# Minibinder mutants against a ChrR-like cupin

The target is a ChrR-like cupin domain-containing protein from Betaproteobacteria.

Target sequence: MTTAHFNPDGIRWQPFGELPHFAFSILNVDMEQRIADVIFRFDAGQQIVLHRHKALNHTFVVRGEHRIYEEDGSLRESRPTGSYTISPATETPHREGGGEVDAIVLFSMRPGQDDLLYEVIDDAGNLGGTITLSLLAELFAAQRAGEAVAA

Starting binder sequence: RSAMAAVLLRRLAAEDDDANIGFYVRNFFAFFRRHADDAGRPDVRSLRGAFEELLRRNPRARRHYEEAVRRA

Modelled complex:
Amino acid sequence: MTTAHFNPDGIRWQPFGELPHFAFSILNVDMEQRIADVIFRFDAGQQIVLHRHKALNHTFVVRGEHRIYEEDGSLRESRPTGSYTISPATETPHREGGGEVDAIVLFSMRPGQDDLLYEVIDDAGNLGGTITLSLLAELFAAQRAGEAVAA
Amino acid sequence: RSAMAAVLLRRLAAEDDDANIGFYVRNFFAFFRRHADDAGRPDVRSLRGAFEELLRRNPRARRHYEEAVRRA
């Protein structure tokens, strides 16, 4: 395999259902090693749905500023371009967003035994849905099939 | 877009957890509202037909859909 320079302007962004304010593209899902690598775009000035990270995440900010918000919308942390962060799974929900411009962030995700990557939290504060490694594997296969047809 | 939506619809069809059923149904409700201008596209029409058939066959999905409609 030849290493090439990553070009975020060439990414074919996919929505996840109708969850607003972000998009993604799956780089790889390794079901044997149980690692998913996903590039995310967090829209400038927006906050995505409240959620918990259920996996160990290695993140790298490729472009822009990756903002982490508390449940109430107050700013918890700002991660500029070039930030590399290792975040364990947590029960504390949060929101994420871009800064003055869209943030592009690589997430390399390693779930625990339960295969969970994310828990989405509904308006009542209850579990509103889950996103798993196996779901990403199916979405990756669909993404690849779509890319092959378009080529 | 349609290929990924088809994955989500298949996951909904097999889903047994009520919270996840609600999650997927609300996403499809929002999808069809947001993309009303695309209703004539063959891929969107096909997806809507499959979703409506699922609602007809799955009482829990239908209840979540009816709730989404009431909240809108």
């Amino acid at each position: 395999m030849t290493t090439a320079h990553f070009n975020p302007d060439g990414i074919r962004w996919q929505p996840f259902g109708e969850l607003p304010h972000f998009a993604f593209s799956i780089l790889n899902v390794d079901m044997e090693q149980r690692i998913a690598d996903v590039i995310f775009r967090f829209d400038a000035g927006q906050q995505i749905v409240l959620h918990r990270h259920k996996a160990l995440n290695h993140t790298f900010v490729v472009r822009g500023e990756h903002r982490i918000y508390e449940e109430d919308g107050s700013l918890r942390e700002s991660r500029p371009t070039g930030s590399y962060t290792i975040s364990p799974a947590t029960e504390t929900p949060h929101r994420e967003g871009g800064g003055e411009v869209d943030a592009i962030v690589l997430f390399s995700m390693r779930p625990g035994q339960d295969d969970l990557l994310y828990e989405v939290i509904d308006d009542a504060g209850n579990l509103g849905g889950t996103i798993t490694l196996s779901l990403l594997a199916e979405l990756f296969a669909a993404q690849r099939a779509g890319e092959a047809v378009a080529a | 877009r349609s290929a990924m939506a088809a994955v989500l619809l298949r996951r909904l069809a097999a889903e047994d957890d009520d919270a996840n059923i609600g999650f997927y149904v609300r996403n499809f409700f929002a999808f069809f509202r947001r993309h009303a201008d695309d209703a004539g596209r063959p891929d969107v029409r096909s997806l809507r037909g499959a979703f409506e058939e699922l609602l007809r066959r799955n009482p829990r999905a239908r209840r979540h859909y009816e709730e989404a409609v009431r909240r809108a």

Every structure here, and every verdict on whether a mutation strengthens, weakens or preserves binding, is computed rather than measured.

## 1. A3→V, R11→N

In the binder's first helix, A3 grazes target A142, while R11 hydrogen-bonds to target T132 and S134, lies against L135 and forms a salt bridge with E138. Against the starting sequence, our first working design, the mutant is predicted to bind more weakly. No reliable pose emerges. Asparagine is short and neutral, so it probably cannot replace arginine's network, though V3 may contribute.

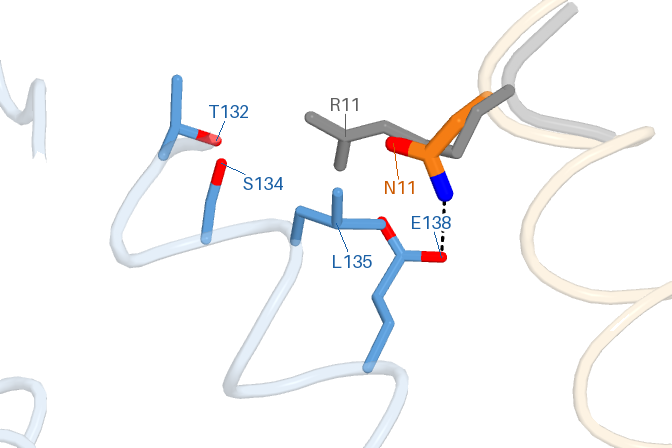
R11→N beside target T132, S134, L135 and E138, with the old side chain gray, the new one orange and target residues blue. Each close-up shows one of several predicted models, with close polar atoms joined by dashes; a bond that most other predictions lack is treated as absent in the text.

## 2. R11→M, R26→S

R11 changes again, now with R26 of helix 2, which hydrogen-bonds to the backbone of target G128. The modelled complex holds far less tightly than the working design's, and its geometry is uncertain. Methionine has length but no charge, and serine has little reach, so both helices may lose a polar attachment.

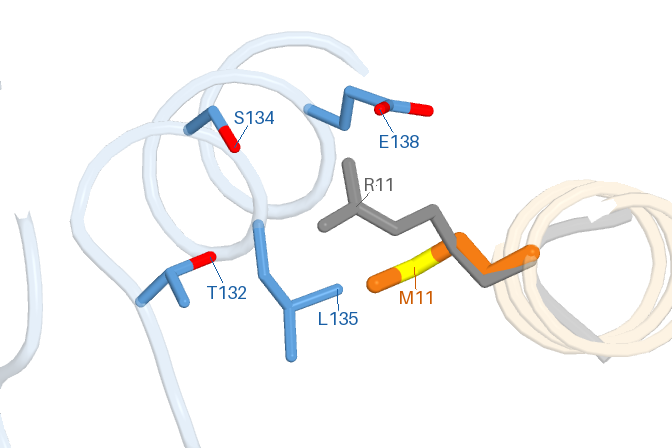
R11→M, overlaid on the working design's pose, with target T132, S134, L135 and E138.

## 3. R1→S, A30→N

R1, at the binder's N-terminus, makes no lasting contact, and A30 in helix 2 rests on target E18. Predicted affinity is higher, and this becomes the working design. S1 is still free and N30 still rests on E18, so the contacts do not explain the gain.

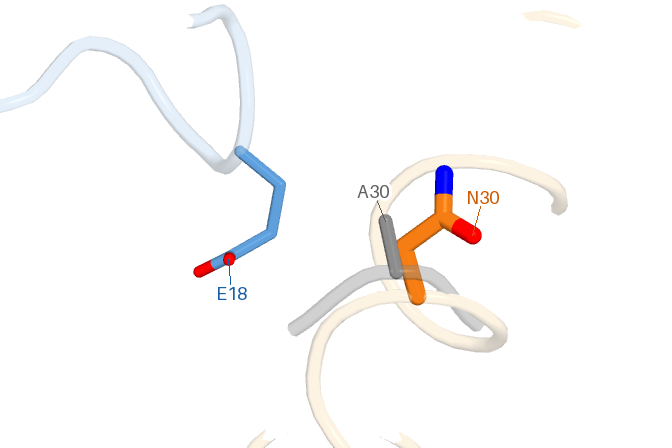
A30→N beside target E18.

## 4. N20→S, N30→Y

In helix 2, N20 lies against target G129 and hydrogen-bonds to both backbone and side chain of T130; binder N30 touches target E18. This mutant is expected to bind far more weakly than the working design. S20 only skims the target strand, and binder R26 loses its bond to it, while Y30 stays on E18. Serine's shorter reach is the likelier cause, although tyrosine is not cleared.

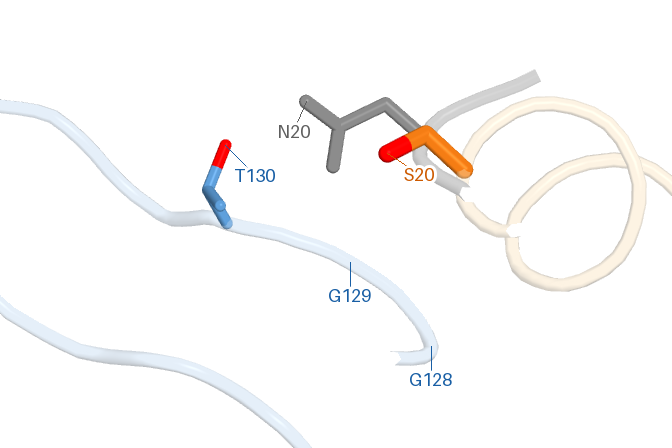
N20→S beside target G128, G129 and T130.

## 5. L8→I, N27→E

L8 in helix 1 brushes target G17, L135 and L139. N27 in helix 2 sits on target G17 and hydrogen-bonds to the E18 backbone. The computed complex is tighter, so both mutations are kept. I8 remains marginal, while E27 retains the backbone bond and meets target L19. Binder Y24 gains target F16 and T130, and binder R34 bonds to the E18 backbone, as binder A19 and R26 loosen. The benefit may come from helix 2 settling differently.

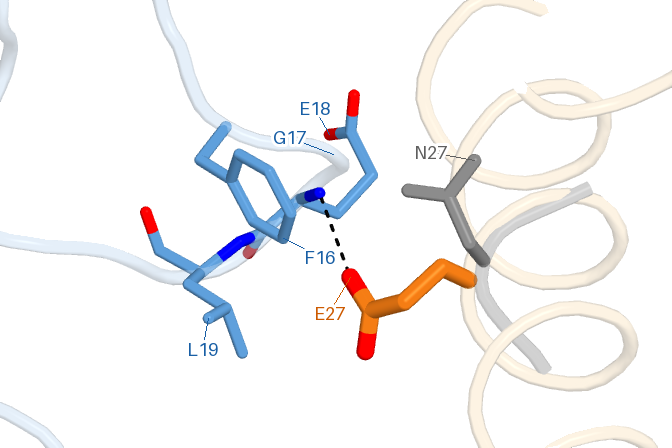
N27→E beside target F16, G17, E18 and L19.

## 6. V7→L, F23→W, R26→K, E27→Q

V7 in helix 1 contacts target E138 and L139, and F23 in helix 2 occupies a patch formed by target F16, L19, V120, G128 and G129. Binder R26 grazes G128, and binder E27 holds target E18 and L19. Predicted affinity falls far below the working design's. W23 covers the same patch, but L7 loses L139, K26 disengages and Q27 drops the backbone bond. The larger ring may displace its neighbors, though any of the four could be responsible.

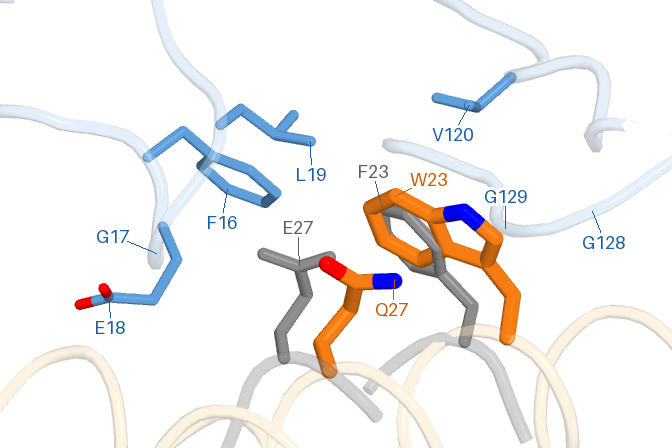
F23→W and E27→Q with target F16 through L19, V120, G128 and G129.

## 7. R11→M, E27→H

Binder R11 engages target S134, L135 and E138, and binder E27 engages target E18 and L19. Next to the working design, the mutant is predicted to bind far more weakly. It cannot be placed with confidence, as with the earlier methionine, which points toward the missing arginine.

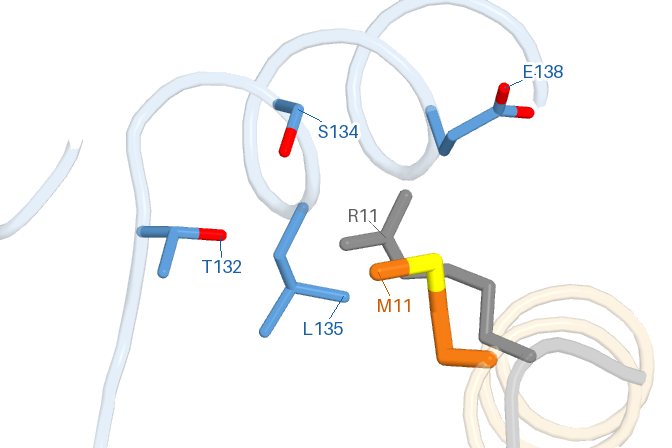
R11→M beside target T132, S134, L135 and E138.

## 8. R11→K, A19→H

R11 bonds to target S134 and pairs with E138, while A19 in helix 2 skims target L127 and G128. The modelled complex is much looser than the working design's. K11 keeps the salt bridge but loses S134, and H19 gains packing and a backbone hydrogen bond at L127. Charge alone may be insufficient at position 11, or histidine may cost more than its contacts return.

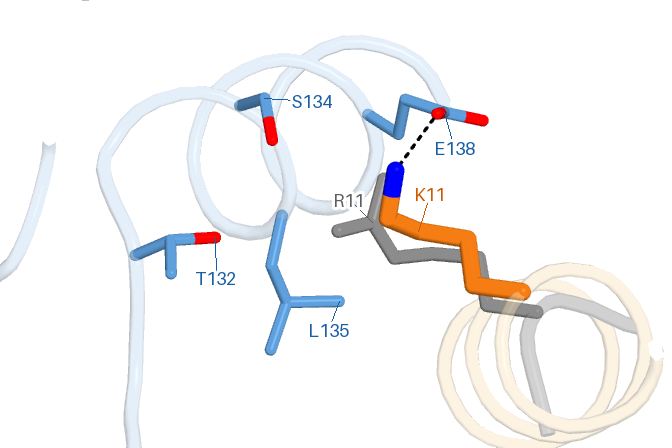
R11→K beside target T132, S134, L135 and E138.

## 9. Y24→F, F31→L

On helix 2, Y24 leans on target F16 and hydrogen-bonds to the T130 backbone, and F31 touches target E18. Computed affinity is lower than the working design's. Both replacements keep their packing, but phenylalanine lacks the hydroxyl and the hydrogen bond goes, a plausible cost in this pose.

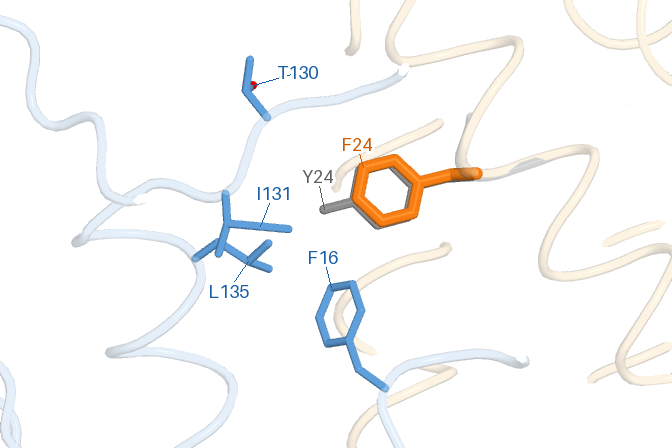
Y24→F beside target F16, T130, I131 and L135.

## 10. F23→W, R26→E

Binder F23 fills the patch around target F16, and binder R26 lightly touches target G128. The prediction is far weaker binding than the working design's. W23 trades G128 for target I131, E26 makes no lasting contact, and binder Y24 loses its hold. Binder E27 also ends up near the like-charged target E18. Crowding and added negative charge are both reasonable suspects.

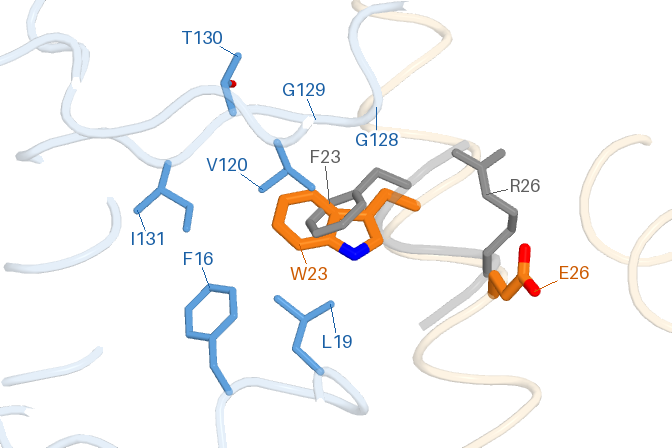
F23→W and R26→E with target F16, L19, V120 and G128 through I131.

## 11. R11→H, F31→W

Binder R11 spans target S134 to E138, and binder F31 rests on target E18. The complex is expected to hold far less tightly than the working design's. There is no dependable pose to inspect, but histidine, shorter and mostly neutral, is probably another poor substitute for arginine.

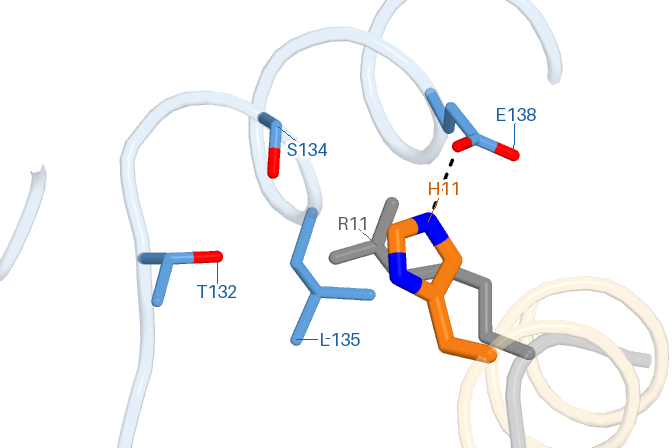
R11→H beside target T132, S134, L135 and E138.

## 12. R34→A, H35→N

Both helix 2 residues hydrogen-bond to target E18, and R34 adds packing and a salt bridge. Predicted affinity is similar, and the working design stays. A34 and N35 only brush E18, suggesting that these polar contacts add little, perhaps because water competes for them.

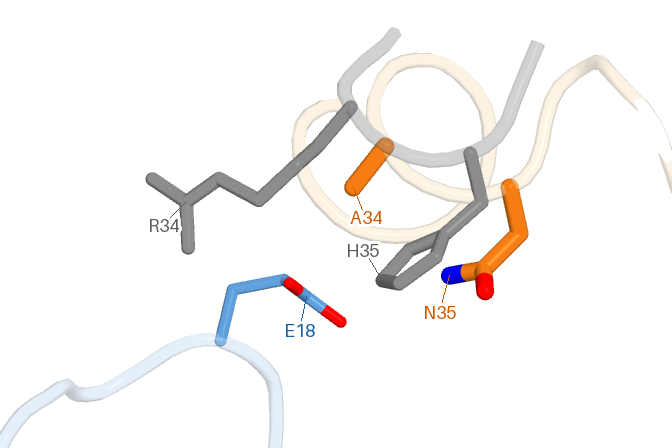
R34→A and H35→N beside target E18.

## 13. S1→L, A19→W

The backbone of binder S1 now hydrogen-bonds to target Q14, and binder A19 grazes target L127 and G128. The mutant is predicted to bind far more weakly than the working design. L1 disengages, W19 lies against L127, and binder R34 loses packing and a backbone bond at target E18. As with histidine, bulk at position 19 may disturb how the helix sits.

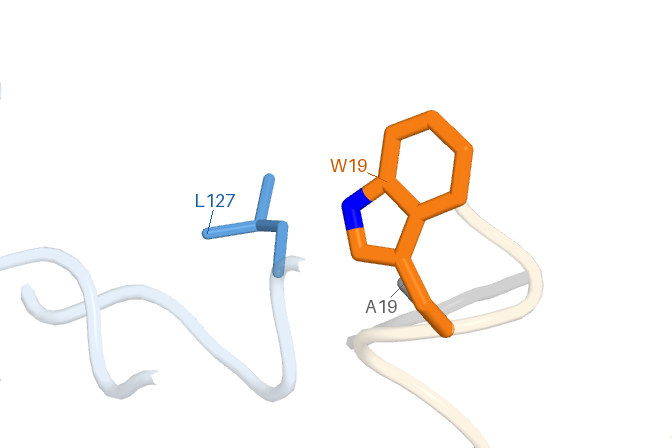
A19→W beside target L127.

## 14. E27→N, F28→L

Binder E27 bonds to the target E18 backbone and touches L19; its neighbor F28 has no regular target partner. The modelled complex is tighter and becomes the working design. The restored N27 sits on target G17, and L28 stays clear. Binder A3, R11 and F23 gain contacts with target A142, the S134 backbone and I131, respectively, while binder Y24 and F31 lose contacts. Removing a negative charge near E18 may help, so mutant 5 need not have owed its gain to glutamate.

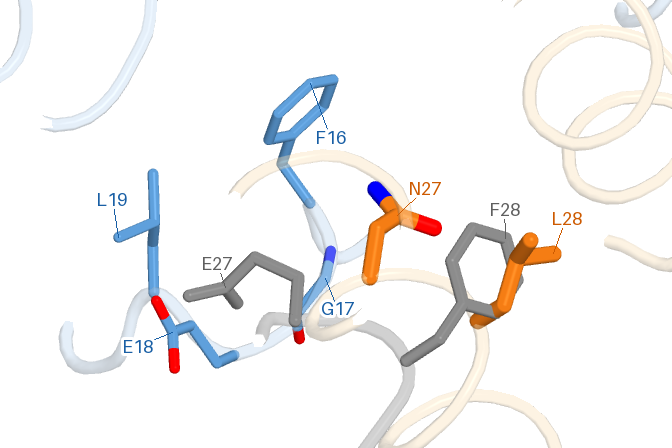
E27→N and F28→L with target F16, G17, E18 and L19.

## 15. R11→Y, Y24→V

R11 now holds both backbone and side chain of target S134, along with L135 and E138; binder Y24 merely brushes L135. Computed affinity is far lower than the working design's, with no trustworthy pose. A rigid, neutral ring at position 11 presumably cannot reproduce arginine's bonds.

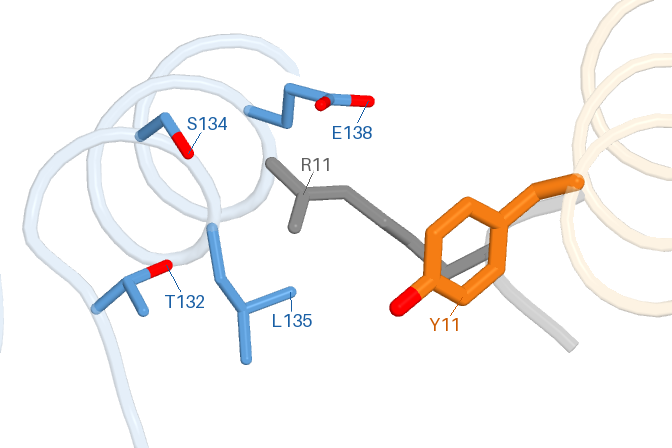
R11→Y, overlaid on the working design's pose, with target T132, S134, L135 and E138.

## 16. N30→H, R34→Y

Binder N30 lies over target G17 and E18, while binder R34 touches target P15 and bonds to the G17 backbone. Mutant and working design are predicted to bind about equally, so neither mutation is kept. H30 preserves its contacts and Y34 disengages, again suggesting that R34 is dispensable.

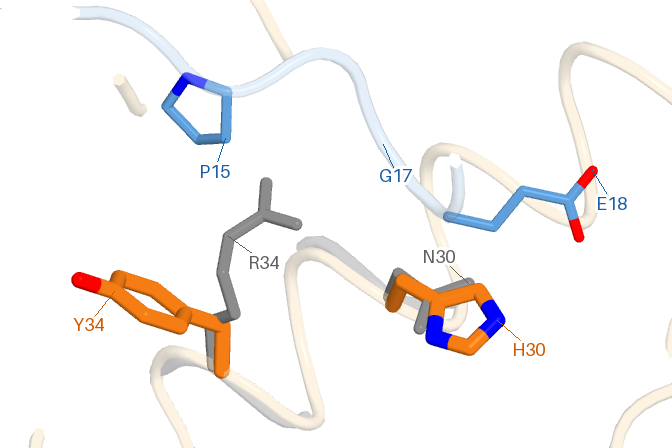
N30→H and R34→Y with target P15, G17 and E18.

## 17. N20→Y, F23→I

Binder N20 hydrogen-bonds to target T130, and binder F23 nestles among target F16, L19, V120, G129 and I131. The computed complex is far weaker than the working design's, and its arrangement is unresolved. Tyrosine probably cannot match asparagine's bonding geometry, and branched isoleucine may fit the patch poorly.

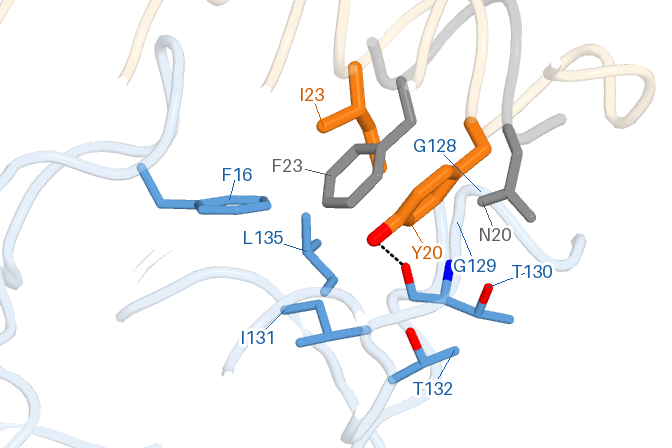
N20→Y and F23→I with target F16, G128 through T132, and L135.

## 18. R11→E, F23→Y, N30→E, R34→P

Binder R11 pairs with target E138, binder F23 fills the hydrophobic patch, and binder N30 and R34 line the target loop around G17. Predicted affinity is far below the working design's, without a credible pose. Glutamates could repel target E138 and E18, tyrosine could bury a hydroxyl, and proline could disrupt helix 2; these effects cannot be separated.

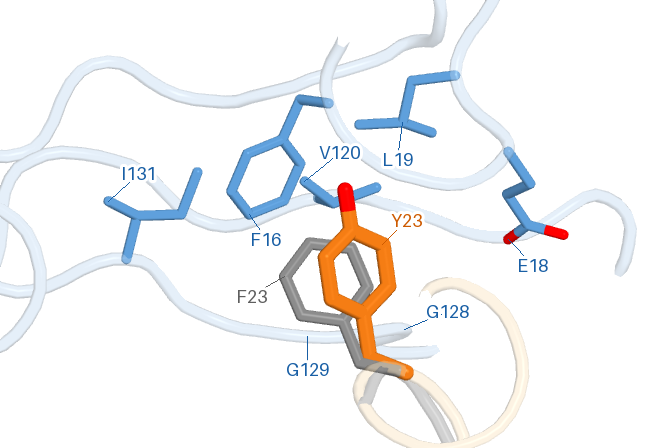
F23→Y, overlaid on the working design's pose, with target F16, E18, L19, V120, G128, G129 and I131.

## 19. A3→P, F23→M, N30→A, L54→V

On the binder, A3 touches target A142, F23 occupies the hydrophobic patch, N30 covers target G17 and E18, and L54 in helix 3 has no lasting target contact. The mutant is predicted to bind more tightly and becomes the working design. P3 and A30 keep their partners, and V54 stays clear. M23 retains target F16, G129 and I131 but releases L19 and V120, while binder A19 settles onto target L127. Flexible methionine may let the helix seat better, and proline is often tolerated at a helix start, but no mutation can be credited alone.

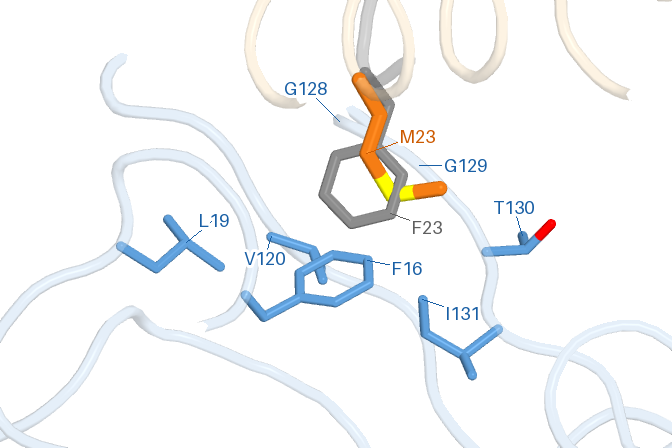
F23→M with target F16, L19, V120 and G128 through I131.

## What the target wants

Mutant 19 is the best overall, predicted to bind far better than the start. It carries R1→S, A3→P, L8→I, F23→M, F28→L and L54→V, with positions 27 and 30 back at their original residues.

Final binder sequence: SSPMAAVILRRLAAEDDDANIGMYVRNLFAFFRRHADDAGRPDVRSLRGAFEEVLRRNPRARRHYEEAVRRA

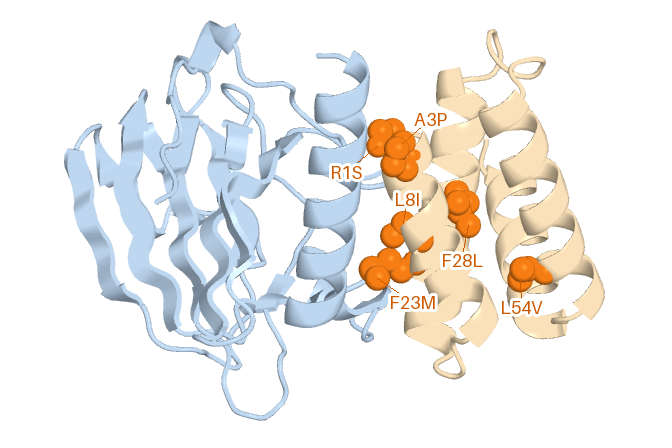
The final complex, with the target pale blue, the binder pale orange and side chains that differ from the start as orange spheres.

On binder helix 1, the predictions most consistently favor arginine at 11, which both bonds to target S134 and pairs with E138. Every mutant replacing it fares worse, even with lysine. Nearby, hydrophobic binder M4 and V7 cover target L139, and binder R10 adds a salt bridge to E138.

On helix 2, they favor a small residue at 19, asparagine at 20 for bonding to target T130, and methionine or phenylalanine at 23 against target F16 and I131. Binder R26, which in the final model reaches target E18 and the G128 backbone, is worth keeping, and neutral asparagine suits 27. Positions 30, 34 and 35 appear more forgiving.

Because mutations always come in groups, the warnings are inferences, but the predictions argue against losing R11 or N20, adding bulk at 19, placing tryptophan at 23, and accumulating acidic residues near target E18 and E138.